# Nanobody variants against a gammaproteobacterial coiled coil protein

The target is a coiled coil domain-containing protein from Gammaproteobacteria, and the sequence used may represent one domain of it. The site is largely helical, with a hydrophobic patch near the N-terminus beside a charged stretch near the C-terminus.

Target sequence: MSFTDAVKEKLNAQIELWEKQLDEQKAKLKSELADAKNQEAESSVREEAKKSIENNIELLQHKIEEAKDRLTDAVDS

Starting nanobody sequence: ELQLVESGGGLVQAGGSLTVSCAASGDISNIRSMGWSRQAPGKERELVAEILESDLILYADTVKGRFTISRDNAKNTLYLQMNSLKPEDTAMYYCAARVRGSDGRSSYHWGQGTQVTVSG

The predicted pose of the binder on its target:
């Protein structure tokens, strides 16, 4: 397997993994927002949990975008 | 202008280790990834290792498990730790930067290279 083929295989596998993790974080956010409507906990604690999930989503989206950009360059180079 | 300066090459016995370095300076803001390529006499240049902005690391199968790419973003310096060296690792090692230009196209920039020679 050439380096180009190895790069494509690695990138596709990594994108798939990160997209799965992104879906998990989105599900966590949806659950957190639903629980906020039935509030029994302090709002500051819930806001910190929500912010953490949102930060994870943003990070994963950036990583996925970068990997997809690199995959495009591997094909065109 | 973007400048890439390799160092650390030399002569090493088979089974030995060596670290090569690449200092990046100048117009570094558009670097999207950095890596190492190598070219042995009479052979095509091959990409050995690359590290992306997100720290995703890619290796050629021929070096996986033996070579480790890393970087120090504070110093804008890229490293390649080479362990369990073999005579077939003998090559000129080039630092590479993948750069996105103002036109949105990517291109590779190369340093001058540093020679690694592995004797049996």
């Amino acid at each position: 397997m050439s380096f180009t083929d190895a790069v494509k295989e690695k990138l596709n596998a990594q994108i798939e993994l990160w997209e799965k993790q992104l879906d998990e974080q989105k599900a966590k956010l949806k659950s957190e927002l639903a629980d906020a409507k039935n509030q029994e906990a302090e709002s500051s604690v819930r806001e910190e949990a929500k912010k953490s999930i949102e930060n994870n989503i943003e990070l994963l989206q950036h990583k996925i975008e970068e990997a997809k950009d690199r995959l495009t360059d591997a094909v065109d180079s | 202008e973007l400048q890439l300066v390799e160092s650390g090459g030399g002569l090493v016995q088979a089974g030995g280790s060596l670290t090569v370095s690449c200092a990046a300076s100048g117009d570094i803001s558009n670097i999207r990834s950095m890596g190492w390529s190598r070219q042995a006499p009479g052979k095509e240049r091959e990409l050995v290792a690359e590290i992306l902005e997100s720290d995703l690391i890619l290796y050629a199968d021929t070096v996986k498990g033996r070579f480790t790419i890393s970087r120090d973003n504070a110093k804008n310096t890229l490293y390649l730790q080479m362990n369990s060296l073999k005579p077939e690792d003998t090559a000129m090692y080039y630092c590479a930067a993948r750069v996105r230009g103002s036109d949105g196209r990517s291109s590779y920039h190369w340093g001058q290279g540093t020679q690694v020679t592995v004797s049996g």

All structures and binding effects described here come from computation rather than measurement.

In the starting design, nanobody Leu47 and Ala60 of the framework and Leu58 of CDR2 lie against target Phe3. Other CDR2 residues meet target Glu66 and Arg70, while CDR3 reaches target Asp69 and Asp73. Each variant is made from and compared with the baseline, the best design up to that point. Residues belong to the nanobody unless identified as the target's, and are numbered sequentially along each chain.

## L58F

Leu58, which rests on target Phe3, Val7 and Lys10, becomes phenylalanine. Per the model, binding moves upward relative to the starting design. Phe58 keeps these neighbors and also reaches target Leu11, so the larger ring probably fills the hydrophobic patch more completely. This variant becomes the baseline.

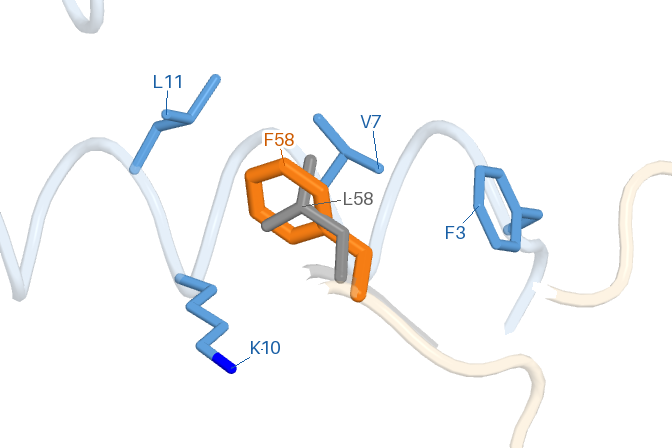
L58F is shown with the old side chain in gray, the new one in orange, and target Phe3, Val7, Lys10 and Leu11 in blue. Each close-up shows one of several predicted models, with close polar atoms joined by dashes; the text goes by what most predictions agree on, which may be fewer bonds.

## E50H and F58G

E50H replaces the CDR2 glutamate paired with target Arg70, and F58G removes the ring from the hydrophobic patch. The pair appears highly detrimental to predicted binding, and the baseline stands. No reliable pose emerges. Losing both a salt bridge and a nonpolar anchor is a plausible cause, though their shares cannot be separated.

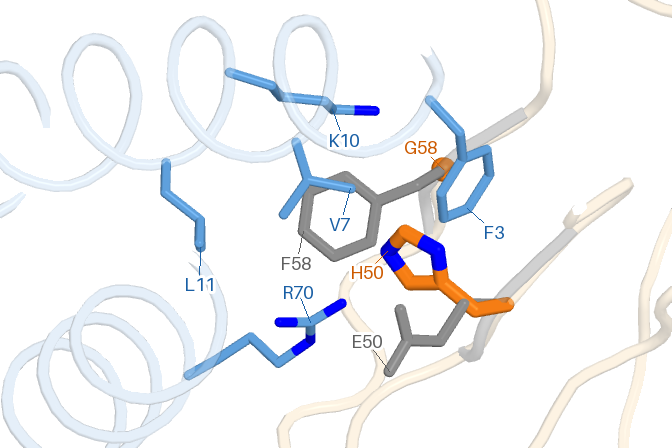
F58G and E50H are overlaid on the baseline pose beside target Phe3, Val7, Lys10, Leu11 and Arg70.

## E50M, I57H and F58W

These substitutions change Glu50, the partner of target Arg70; Ile57, which has a backbone hydrogen bond to target Lys10; and Phe58 on the patch. In simulations of the complex, the variant is predicted to bind far less favorably than the baseline and is dropped. Its placement is uncertain. Methionine cannot form the salt bridge and tryptophan may be too bulky, but no single cause is established.

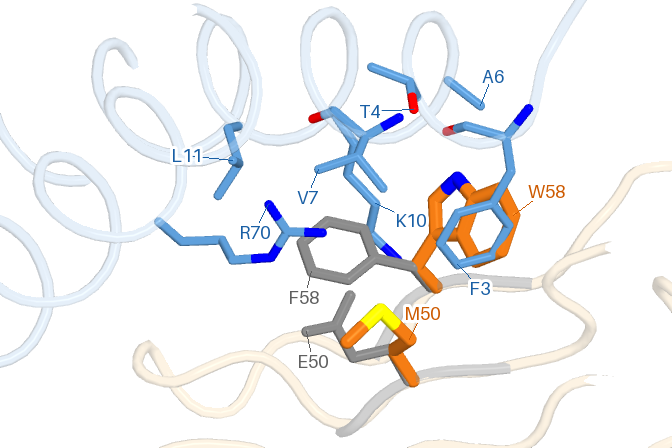
F58W and E50M are superimposed on the baseline pose near target Phe3, Val7, Lys10, Leu11 and Arg70.

## E53N and F58L

E53N neutralizes a CDR2 residue that has a backbone hydrogen bond to target Glu66 but holds a like charge near it. F58L returns leucine to the hydrophobic patch. Modelled binding moves neither up nor down to any real extent, leaving the baseline in place. Asn53 keeps the backbone bond, Leu58 loses target Phe3 and Leu11, and Glu50 settles against target Arg70. Relief of repulsion may offset the poorer coverage of the patch.

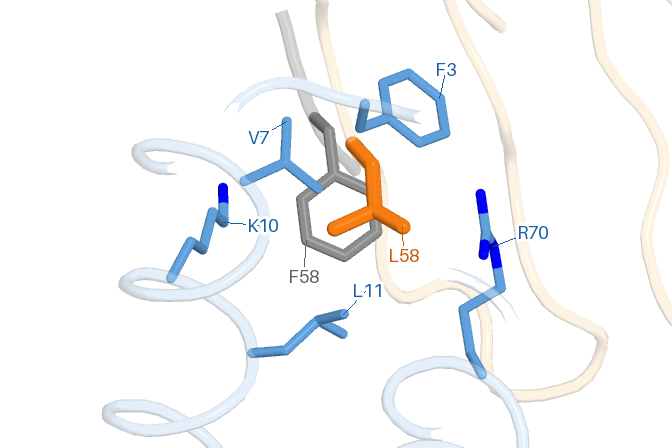
F58L is shown with target Phe3, Val7, Lys10, Leu11 and Arg70.

## L56W and Y108K

L56W enlarges a CDR2 residue lying against target Gln14, while Y108K replaces a CDR3 tyrosine that only grazes target Arg70. The combination appears detrimental to computed binding and is not kept. Neither new side chain can be placed with confidence. Crowding by tryptophan, or repulsion between lysine and target Arg70, could be responsible.

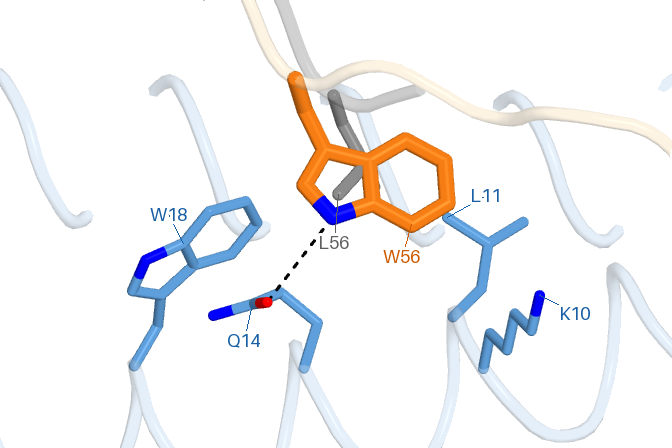
L56W is shown with target Lys10, Leu11, Gln14 and Trp18.

## R32K and E53L

Arg32 of CDR1, in marginal contact with target Glu66 and Asp69, becomes lysine. Glu53, still close to target Glu66, becomes leucine. This variant is predicted to bind far more favorably than the baseline and replaces it.

Lys32 forms a salt bridge with target Asp69, and Leu53 retains the backbone bond to target Glu66. Elsewhere, Glu50 leans on target Arg70, and Arg100 gives up salt bridges to target Asp69 and Asp73. Either the new ion pair or the removal of an acid beside target Glu66 could explain the gain.

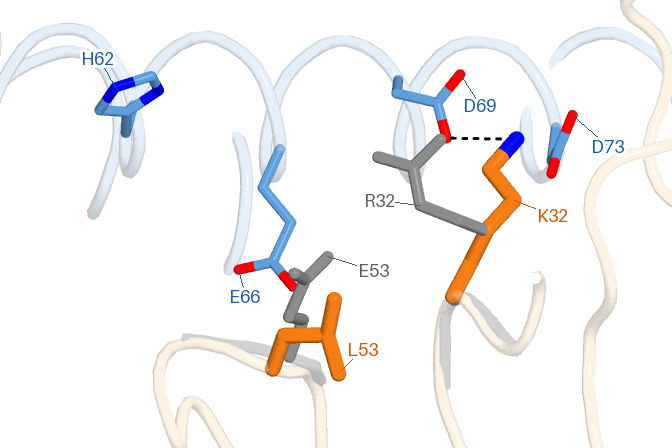
R32K and E53L are shown with target His62, Glu66, Asp69 and Asp73.

## S54T and R100K

S54T adds a methyl group to a CDR2 serine that hydrogen bonds to target Glu66 through both backbone and side chain. R100K changes a CDR3 residue now without a lasting target contact. Per the model, binding moves downward, so the baseline is retained. Thr54 keeps the bonds and adds packing against target Lys63 and Glu66, while Lys100 remains unengaged. These contacts do not explain the decline.

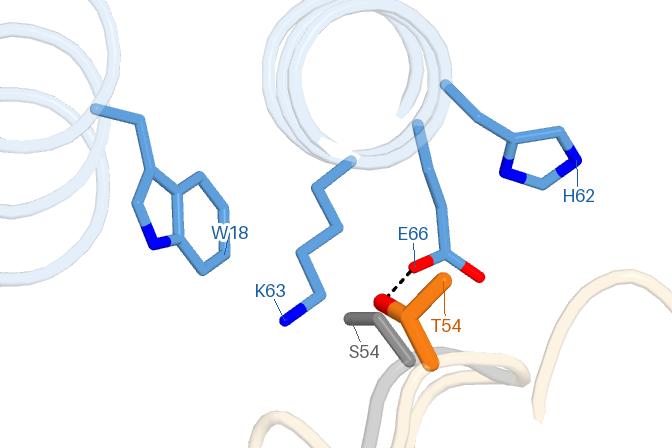
S54T is shown with target Trp18, His62, Lys63 and Glu66.

## K32R and R100K

Lys32, paired with target Asp69, reverts to arginine, and the unengaged Arg100 becomes lysine. The exchange appears inconsequential for predicted binding and is not adopted. Arg32 merely brushes target Glu66, whereas Lys100 bridges to target Asp69 and Asp73. One cation may substitute for another here, or these ion pairs may contribute little.

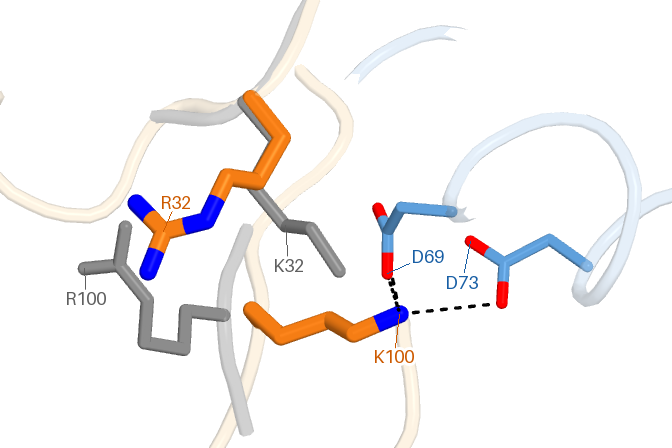
K32R and R100K are shown with target Asp69 and Asp73.

## K32R and S54T

This variant alters Lys32, the partner of target Asp69, and Ser54, which is bonded to target Glu66. From the simulated complex, it is expected to bind less favorably than the baseline, which stays.

Arg32 forms salt bridges with target Glu66 and Asp69, Arg100 regains its own, and Leu56 reaches target Trp18. Thr54 presses against target His62, Lys63 and Glu66, but positions 53 and 54 lose their hydrogen bonds to that glutamate. The added contacts seemingly fail to compensate for a less suitable CDR2 fit.

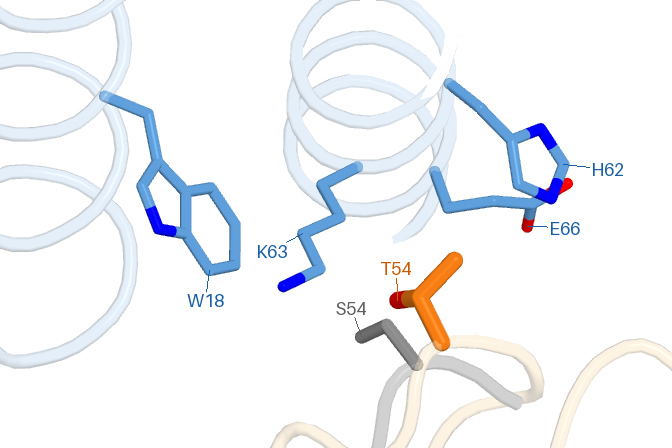
S54T is drawn beside target Trp18, His62, Lys63 and Glu66.

## L53E, S54T and R100K

Leu53 and Ser54, both hydrogen bonded to target Glu66, change together with the unengaged Arg100. Modelled binding moves sharply downward, and the variant is set aside.

Glu53 bonds to target His62 but brings negative charge back beside target Glu66, and Thr54 packs without hydrogen bonding. Lys100 pairs with target Asp69 and Asp73, while the Lys32 salt bridge and some packing by Glu50 and Leu52 disappear. Repulsion and lost bonds around target Glu66 probably act together.

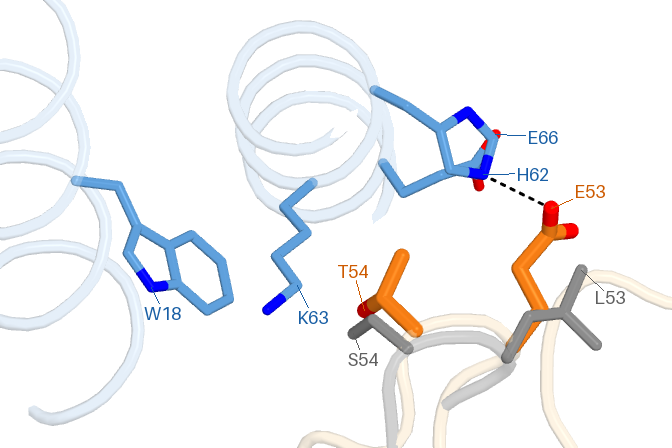
S54T and L53E are shown with target Trp18, His62, Lys63 and Glu66.

## L53E

Only Leu53, with its backbone bond to target Glu66, is replaced. L53E appears detrimental to predicted binding, so leucine stays. The backbone bond survives, and the sole difference in contacts is a like charge near target Glu66. Repulsion is therefore the likely cost, which suggests that E53L supplies at least part of the gain seen alongside R32K.

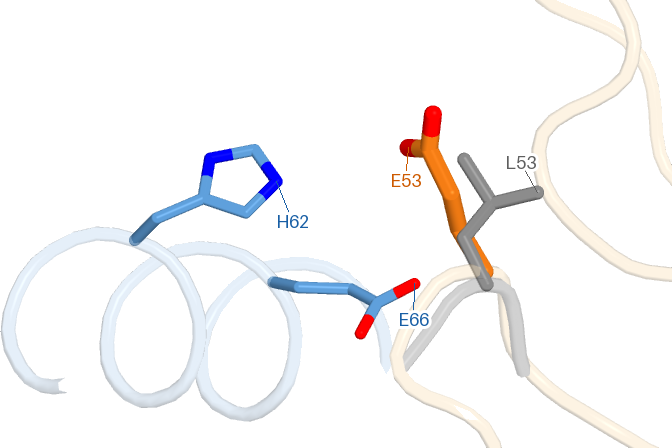
L53E is shown with target His62 and Glu66.

## K32R, S54T and R100K

Conservative substitutions replace Lys32, paired with target Asp69; Ser54, bonded to target Glu66; and Arg100, which lacks a stable partner. The variant is predicted to bind less favorably than the baseline and is not retained.

Arg32 and Lys100 both form salt bridges, but positions 53 and 54 lose their hydrogen bonds to target Glu66, and Leu52 no longer rests on it. Because K32R with R100K is about neutral, threonine is the likely liability, perhaps because its branched side chain shifts the loop.

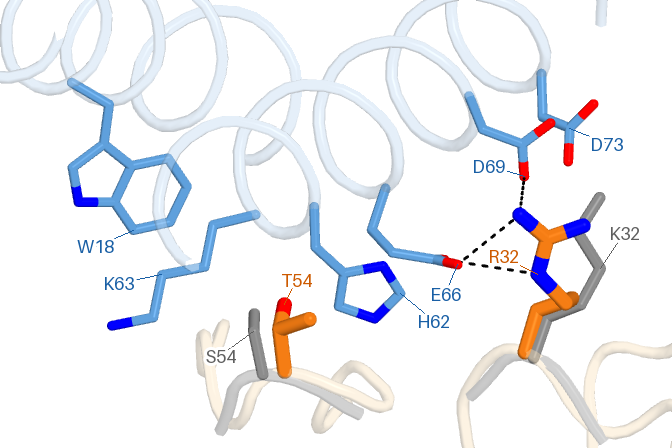
S54T and K32R are shown with target Trp18, His62, Lys63, Glu66, Asp69 and Asp73.

## R100K

Arg100, which has no persistent contact with the target, is changed alone. Per the model, binding stays about level, and the baseline is unchanged. Lys100 likewise finds no steady partner. Either cation seems acceptable here, which points to S54T as the source of the decline when the two are combined.

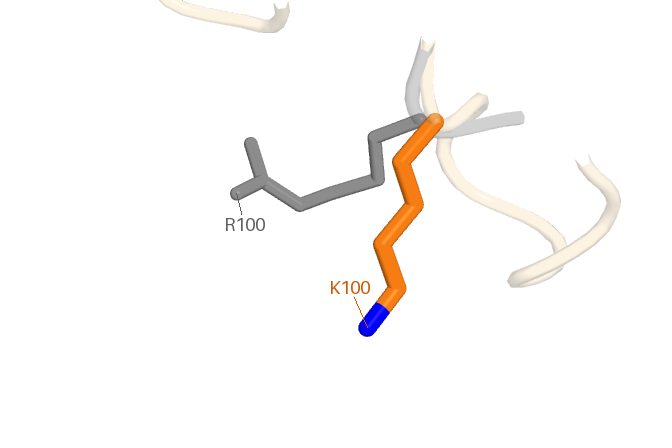
R100K is shown with no target residue near enough to be drawn.

## E50M, L52Y and I57R

Before substitution, Glu50 touches target Phe3 and pairs with target Arg70, Leu52 lies across target Glu66 and Arg70, and Ile57 has its backbone bond to target Lys10. The set appears severely detrimental to computed binding and is discarded. The model settles on no dependable pose. Possible causes include the missing salt bridge, the bulk of tyrosine and a positive charge beside target Lys10.

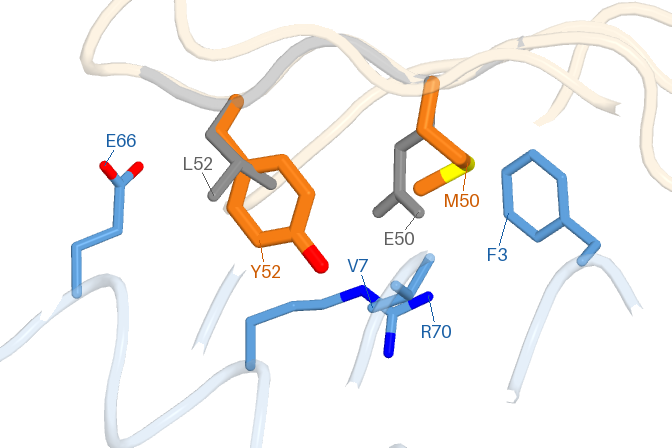
L52Y and E50M are overlaid on the baseline pose with target Phe3, Val7, Glu66 and Arg70.

## L53E and S54T

Leu53 and Ser54, the neighbors bonded to target Glu66, now change with Arg100 left intact. From the simulated complex, the variant is expected to bind far less favorably than the baseline, which stands. Thr54 contacts target Lys63 and Glu66, but neither position keeps its hydrogen bonds, and Leu52 loses contact with that glutamate. The decline exceeds that of L53E alone, consistent with a poorer fit compounding charge repulsion.

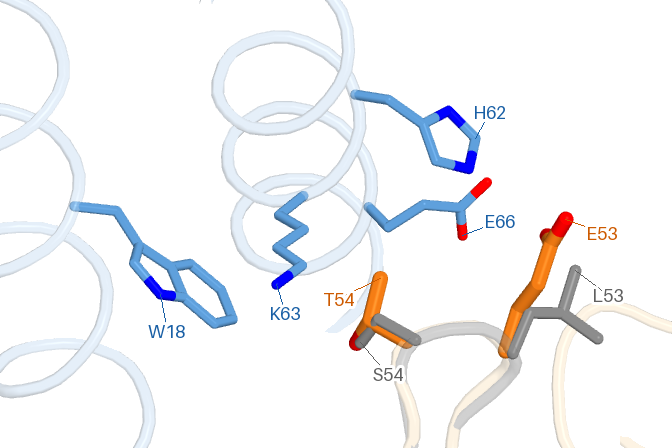
S54T and L53E are drawn beside target Trp18, His62, Lys63 and Glu66.

## K32R, I57D and R100K

Ile57, linked to target Lys10 by a backbone hydrogen bond, becomes aspartate. Lys32, paired with target Asp69, and the unengaged Arg100 trade residue types. Modelled binding moves upward, and all three substitutions enter the baseline.

Asp57 keeps the backbone bond and adds a salt bridge to target Lys10. Arg32 only skims target Glu66, and Lys100 has no lasting contact. Since K32R with R100K is about neutral, the gain most likely comes from the acid at position 57 complementing the target lysine.

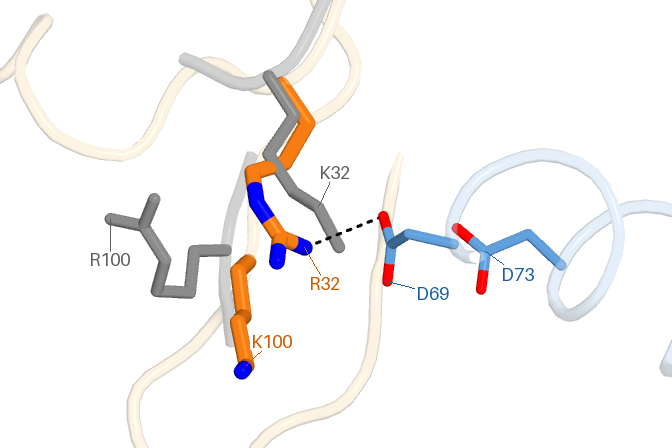
K32R and R100K are drawn beside target Asp69 and Asp73.

## R32K, F58L and S106T

These substitutions affect Arg32, at the fringe of target Glu66; Phe58, on the hydrophobic patch; and Ser106 of CDR3, hydrogen bonded to target Asp73. Together they appear strongly detrimental to predicted binding and are not carried forward.

Lys32 remains peripheral, and Thr106 keeps its bond while adding packing on target Asp73. Leu56 gains target Trp18, but Leu58 loses target Phe3 and Leu11, and Glu50 also parts from target Phe3. Reduced coverage of the patch is a plausible cause, although this variant does not isolate it.

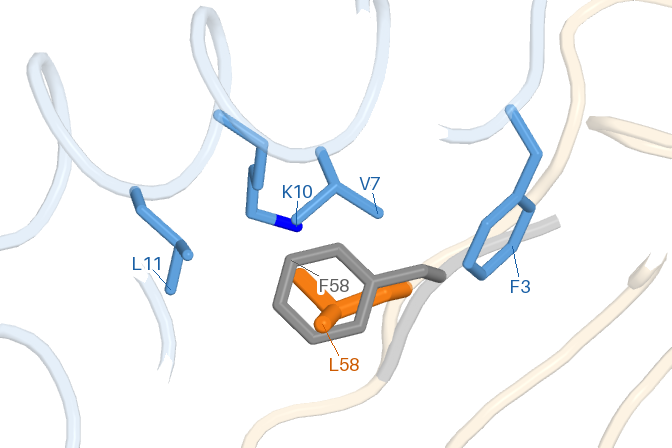
F58L is shown with target Phe3, Val7, Lys10 and Leu11.

## F58L

Phe58, in contact with target Phe3, Val7, Lys10 and Leu11, is the only residue changed. The variant is predicted to bind far less favorably than the baseline, so phenylalanine stays. Leu58 holds only target Val7 and Lys10, Glu50 again loses target Phe3, and Leu56 again gains target Trp18. F58L alone thus suffices for a large predicted loss, probably because leucine cannot span the patch.

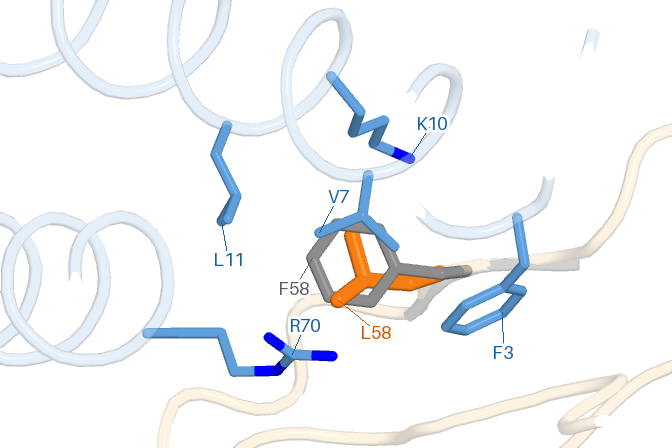
F58L is drawn beside target Phe3, Val7, Lys10, Leu11 and Arg70.

## Final design and target preferences

The best design is the K32R, I57D and R100K variant, which is predicted to bind far better than the start and has a confidently modelled interface. With Arg32 restored, its net substitutions are E53L, I57D, L58F and R100K.

Final nanobody sequence: ELQLVESGGGLVQAGGSLTVSCAASGDISNIRSMGWSRQAPGKERELVAEILLSDLDFYADTVKGRFTISRDNAKNTLYLQMNSLKPEDTAMYYCAARVKGSDGRSSYHWGQGTQVTVSG

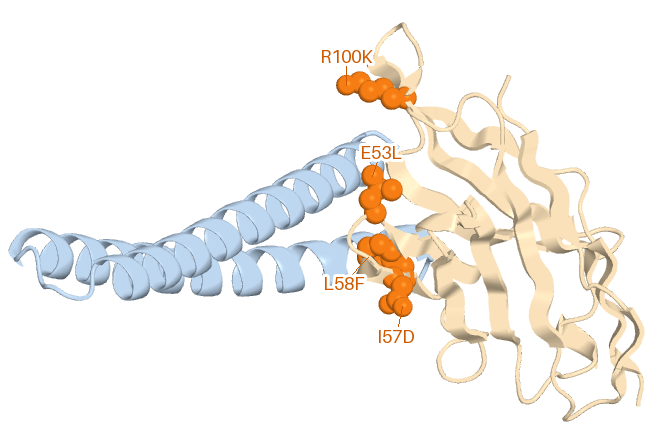
The whole final complex is shown with the target in pale blue, the nanobody in pale orange, and side chains that differ from the start as orange spheres.

The predictions favor an interface carried mainly by CDR2. They call for phenylalanine at position 58 to cover target Phe3, Val7, Lys10 and Leu11, and aspartate at 57 to pair with target Lys10. Beside target Glu66, they favor an uncharged residue such as leucine at 53 and a small, hydrogen bonding serine at 54.

Glu50 and Leu52 on target Arg70, and Leu56 on target Gln14, seem worth keeping, although each is changed only in combination. Leu47 on target Phe3, Arg98 on target Asp69 and Asp73, and Ser106 on target Asp73 complete the modelled interface. The choice between lysine and arginine at positions 32 and 100 appears to matter little.

The predictions disfavor glutamate at 53, threonine at 54 and a smaller side chain at 58. Extra salt bridges from CDR1 or CDR3 are not expected to make up for a poorer CDR2 fit.